Biochemist: The target is the dinitrogenase iron-molybdenum cofactor biosynthesis protein from Desulfurobacteriaceae.

Target sequence: MKVAVPILDTEVQGKKLVNAHFGKSNYFAIVDIATEKLEVVKNPGLHLERGRGMLIADMFSEKNVKAVLVKEMGPGSFDKIRNILGIKVYLIPPQVKFLDDAIKKFKKGELEELLEPNEDRH

Starting nanobody sequence: EVQLVESGGGLVQPGGSLTLSCAASGFTFSTYVMAWYRQAPGKKRELVAFILSNGSTGYMDSVKGRFTISRDNAKNSVYLQMNSLRAEDTAVYYCAALSAEESSVSWGQGTLVTVSS

Structural biologist: Every structure here is a prediction, and each effect on binding comes from calculation rather than experiment.

Biochemist: What does S53H/A100R do in the first round?

Structural biologist: The modelled interaction gets stronger, making this the current lead. In CDR3, A100 only grazes target P44 and L55, whereas arginine lies against both, reaches M59 and forms salt bridges with D58 and E62. In CDR2, H53 keeps serine's hydrogen bonds to target D58 and adds packing against D58 and E62. A positive charge plausibly suits this acidic patch, though either substitution could supply the gain.

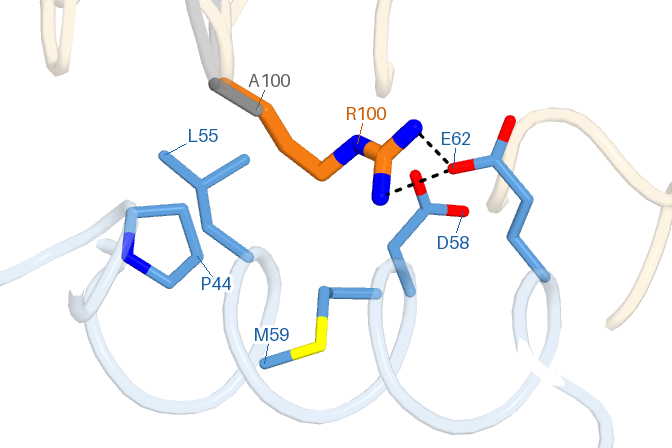
A100R beside target P44, L55, D58, M59 and E62, with the old side chain gray, the new one orange and target residues blue. Each close-up shows one of several predicted models, with close polar atoms joined by dashes; the text counts only contacts that most of the models share.

Biochemist: How does S103L/V105W fare on that background?

Structural biologist: Computed binding goes down sharply. In the current lead, S103 hydrogen-bonds to the backbone of target P44, and V105 rests on target L48. Leucine cannot make that side-chain bond, and tryptophan needs much more room. Crowding is possible, but the variant cannot be placed reliably, so its contacts are unknown.

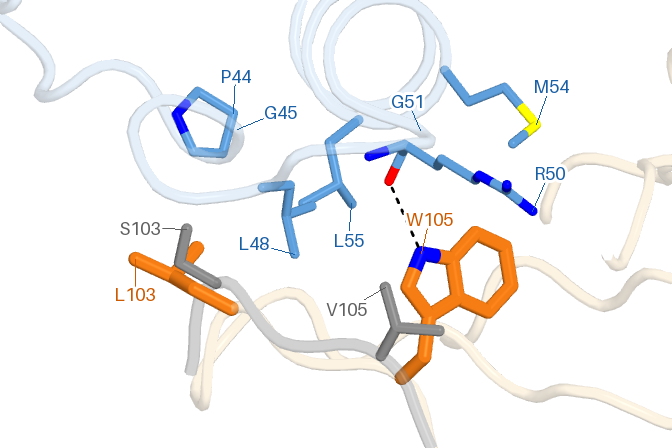
S103L/V105W with the surrounding target residues, including P44, L48 and R50.

Biochemist: What about L52F/H53T/S103A?

Structural biologist: The modelled interface improves greatly, and all three substitutions enter the current lead. L52 meets target D58 and L85, while phenylalanine also covers M54, A57, K80 and I84. T53 retains the hydrogen bonds to target D58 and adds one to E62. A103 gives up the bond to target P44, and binder V33 loses its contact with target L55. My inference is that a ring spanning this largely hydrophobic helical surface, together with threonine's extra bond, outweighs those losses.

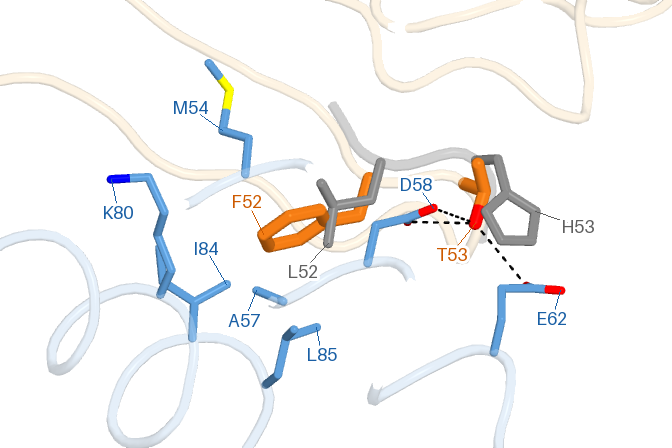
L52F/H53T among target M54, A57, D58, E62, K80, I84 and L85.

Biochemist: What happens with R100K/S104E/V105Y?

Structural biologist: It underperforms badly in silico. Lysine keeps arginine's salt bridge to target D58 and adds one to E62, but stops packing against them. E104, like serine, hardly reaches target L48. Y105 keeps valine's L48 contact and adds packing and a hydrogen bond at target R50. Meanwhile, binder L98 loses target G51, and binder W107 loses target R50. Those neighboring losses may cost more than the new bonds return.

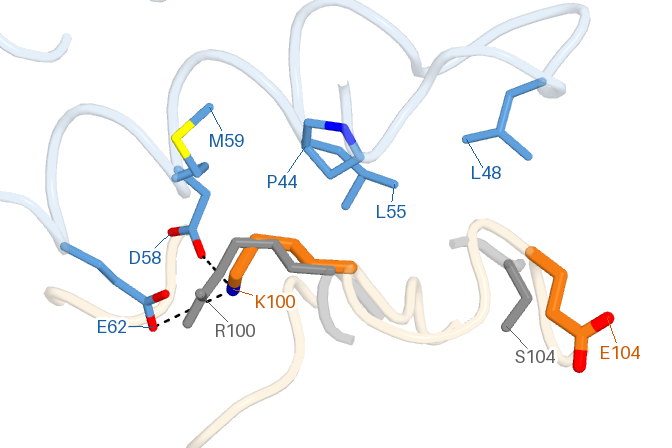
R100K/S104E near target P44, L48, L55, D58, M59 and E62.

Biochemist: And V33E/S56L/S104D?

Structural biologist: That is predicted to be very damaging. V33, in CDR1, sits against target M54 and D58, while binder S56 and S104 lie at the fringe. No dependable arrangement emerges for the variant. Glutamate would bring a negative charge close to target D58, so repulsion is a reasonable suspicion, although the other substitutions may contribute.

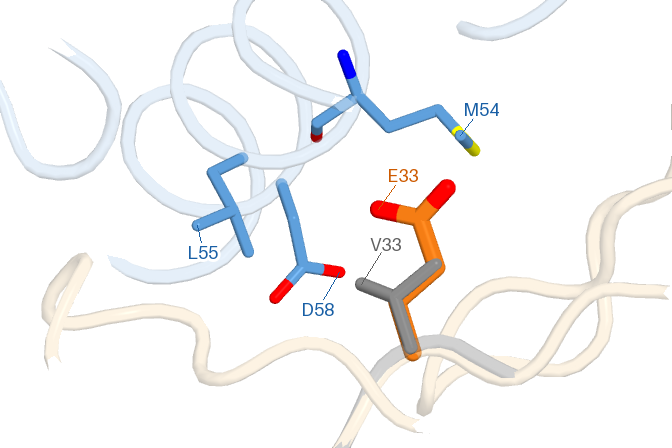
V33E laid onto the earlier design's pose, beside target M54, L55 and D58.

Biochemist: Where does F52A/R100W come out?

Structural biologist: The modelled interaction gets far weaker, and its geometry is uncertain. Alanine removes the ring that reaches from target M54 to L85. Tryptophan offers bulk but cannot replace arginine's salt bridge to target D58. Both losses could matter, and this round does not separate them.

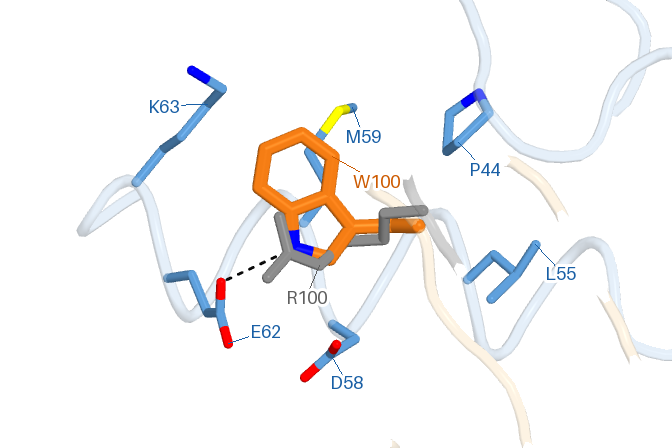
R100W with target P44, L55, D58, M59, E62 and K63.

Biochemist: How does V33L/S104Y/V105F compare with the current lead?

Structural biologist: Computed binding goes down. L33 meets target M54 and D58 just as valine does, Y104 stays peripheral, and F105 adds target R50 to the L48 contact. Binder R45 gains a backbone hydrogen bond to target R50, but binder Y37 loses its packing there. T53 also loses its bond to target E62, and L98 comes off target M54. The larger side chains seem to disturb the fit nearby.

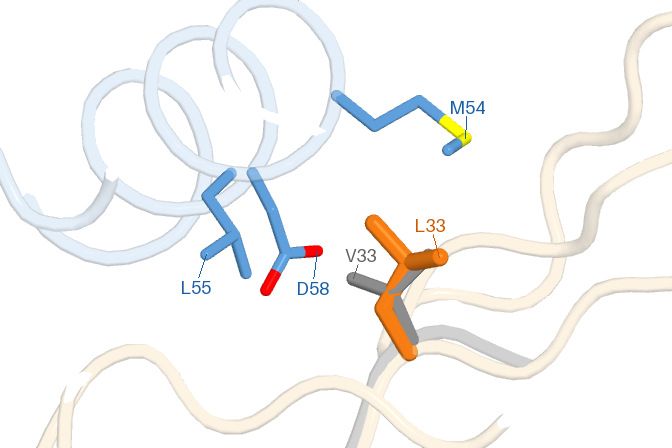
V33L next to target M54, L55 and D58.

Biochemist: What is the result of F52L/S56N?

Structural biologist: The modelled interface deteriorates. Leucine retains target D58 and L85 but gives up the ring's contacts with M54, A57, K80 and I84. T53 and R100 both lose their interactions with target E62. N56 settles against target L85, which serine only brushes, and binder A35 and Y37 pick up target M54, apparently without compensating. This supports the value of an aromatic residue at binder position 52.

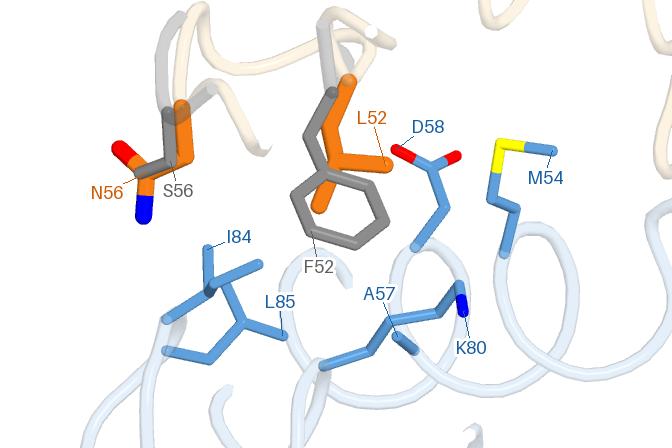
F52L/S56N amid target M54, A57, D58, K80, I84 and L85.

Biochemist: What does L98V/S99L do in CDR3?

Structural biologist: It underperforms by a wide margin in silico. L98 normally nestles against target G51, M54 and L55, while S99 scarcely meets L55. Valine is shorter and branches nearer the backbone, so it may not reach that surface. Without a trustworthy model of this complex, I cannot rule out binder L99 as the cause.

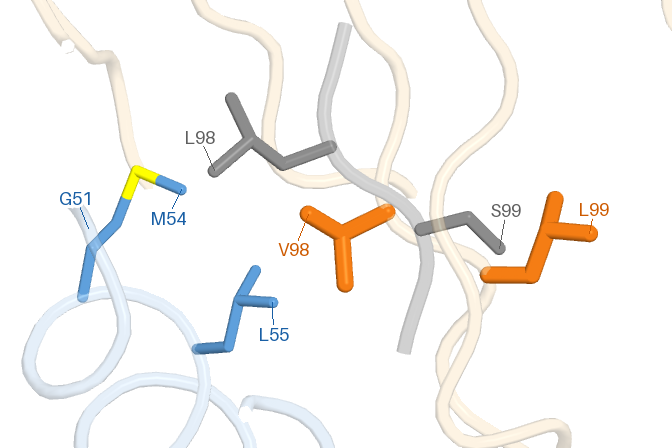
L98V/S99L alongside target G51, M54 and L55.

Biochemist: And the round with V33T/F52L/R100G?

Structural biologist: Computed binding drops steeply, with no clear placement for the nanobody. Judging from the current lead, threonine puts a polar group beside target M54, leucine shrinks the coverage around target I84, and glycine removes the salt bridge to target D58. Any of these could contribute.

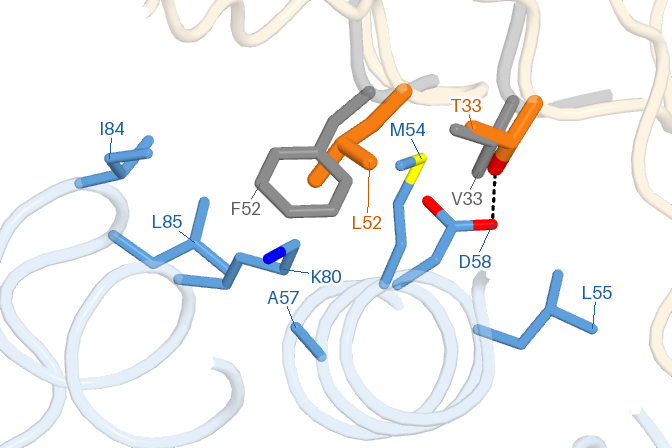
V33T/F52L with target residues including M54, D58, I84 and L85.

Biochemist: How about L98Y/S104Y/V105W?

Structural biologist: The combination is predicted to be severely damaging. Aromatics replace the leucine against target G51, M54 and L55, the valine against target L48, and a peripheral serine. They may be too bulky for this stretch of CDR3, but the predicted complex is too uncertain to show a clash.

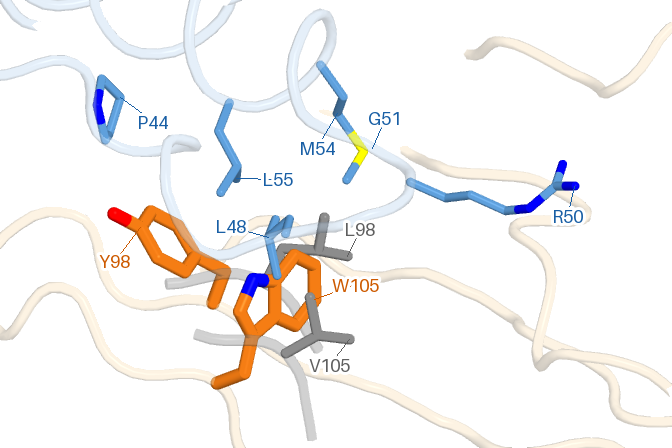
L98Y/V105W near target P44, L48, R50, G51, M54 and L55.

Biochemist: What follows from V33N/T57Y?

Structural biologist: The modelled interaction becomes much weaker, and the new contacts cannot be assigned. V33 lies against target M54 and D58, whereas T57 only skims target I84. As with glutamate and threonine, a polar replacement at binder position 33 accompanies a large loss. That suggests a nonpolar preference, though each comes with other substitutions.

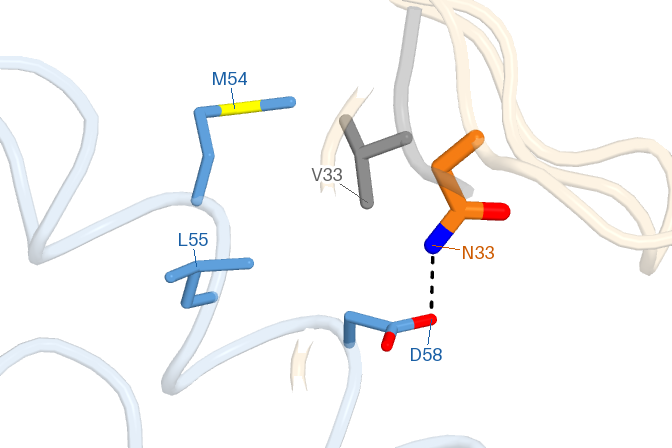
V33N beside target M54, L55 and D58.

Biochemist: What does T53Y/T57I/S99R give?

Structural biologist: The modelled interface deteriorates markedly. Y53 keeps the backbone hydrogen bond to target D58 but loses threonine's packing there and its side-chain bonds to D58 and E62. I57 and R99 remain marginal, like the residues they replace, and binder R45 gains a backbone bond to target R50. Tyrosine probably holds its hydroxyl too far out to stand in for threonine's.

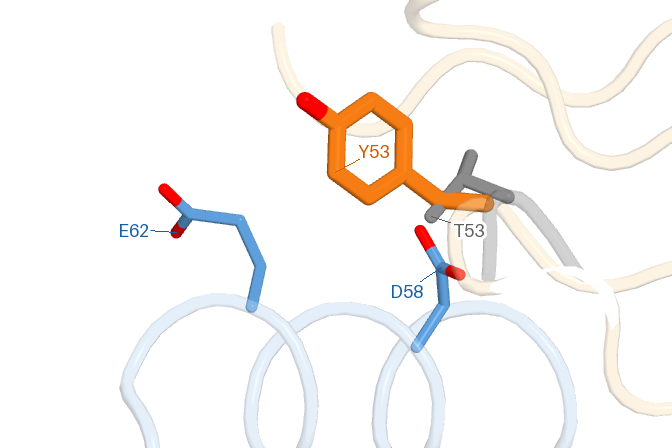
T53Y with target D58 and E62.

Biochemist: How does F52Y/A103S turn out?

Structural biologist: It is predicted to be tolerated, with essentially no change, so the current lead stays. Tyrosine preserves most of phenylalanine's packing, trading the contact with target K80 for a hydrogen bond to its backbone. S103 regains the bond to target P44, while T53 loses its bond to target E62. These exchanges may cancel, and either ring appears to fit.

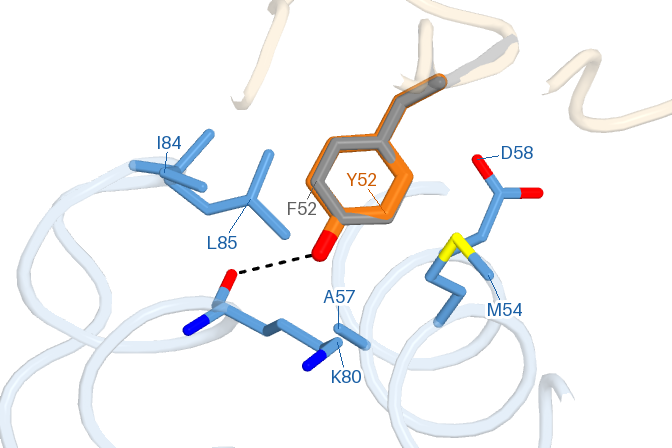
F52Y among target M54, A57, D58, K80, I84 and L85.

Biochemist: And S56N/A103L?

Structural biologist: Computed binding goes down a long way. Both original residues make only glancing contact. N56 now hydrogen-bonds to the backbone of target I84 and rests on L85, while L103 meets target P44. These added contacts do not explain the decline.

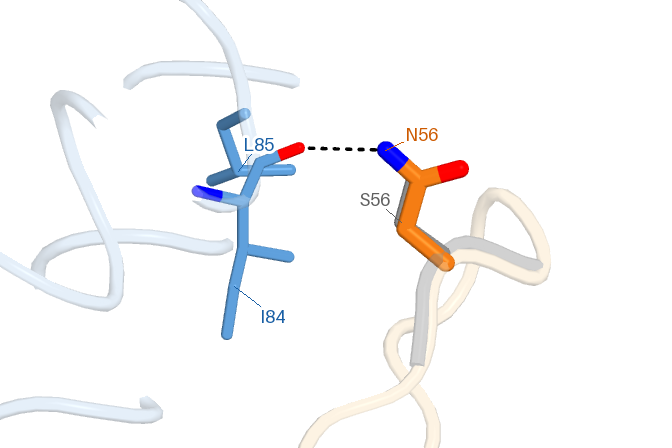
S56N next to target I84 and L85.

Biochemist: What is the effect of T53R/S56F/G58K?

Structural biologist: In silico, it heavily underperforms the current lead. R53 exchanges threonine's side-chain hydrogen bonds for salt bridges to target D58 and E62. From formerly marginal positions, F56 covers target I84 and L85, and K58 touches I84 and pairs with target D79. However, binder V33 and L47 both lose target M54, and F52 loses target I84. I infer that bulk at the rim displaces more valuable central packing.

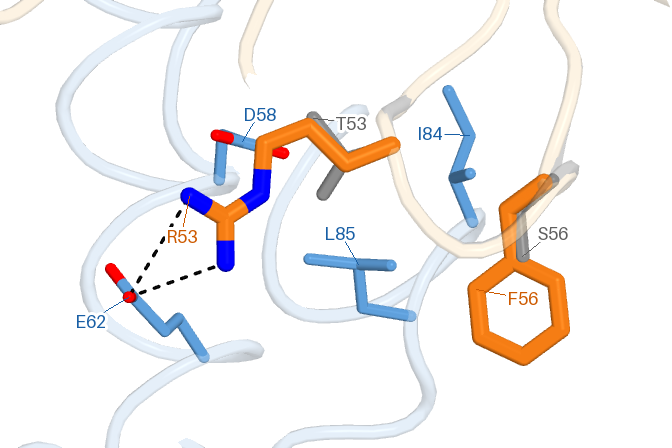
T53R/S56F alongside target D58, E62, I84 and L85.

Biochemist: Which design is best overall?

Structural biologist: The lead from the third round, carrying L52F/S53T/A100R/S103A relative to the start. Its computed binding is far stronger than the starting nanobody's, and its interface is predicted with confidence.

Final sequence: EVQLVESGGGLVQPGGSLTLSCAASGFTFSTYVMAWYRQAPGKKRELVAFIFTNGSTGYMDSVKGRFTISRDNAKNSVYLQMNSLRAEDTAVYYCAALSREEASVSWGQGTLVTVSS

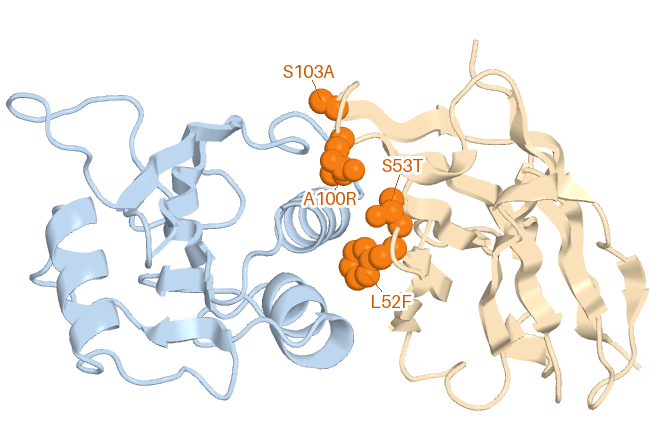
The whole final complex, with the target pale blue, the binder pale orange and side chains that differ from the start as orange spheres.

Biochemist: So what does this target want from a binder?

Structural biologist: The predictions favor hydrophobic coverage of the helical surface around target M54, I84 and L85. On the binder, that means phenylalanine or tyrosine at 52, supported by L47 and F50, with a compact nonpolar valine at 33 and leucine at 98. For the acidic target residues D58 and E62, they favor a small hydrogen-bonding threonine at binder position 53 and a long, positive arginine at 100. Around these, binder N54 bonds to target S61, V105 meets target L48, and Y37 and W107 lie against target R50.

Because the substitutions come in groups, individual preferences remain inferences. Still, the predictions argue against polar residues at binder position 33, losing the ring at 52, tyrosine or arginine at 53, resizing 98, leucine at 103 and aromatics at 105. They also favor leaving edge positions such as 56 and 104 small, and preserving the central packing over adding contacts at the rim.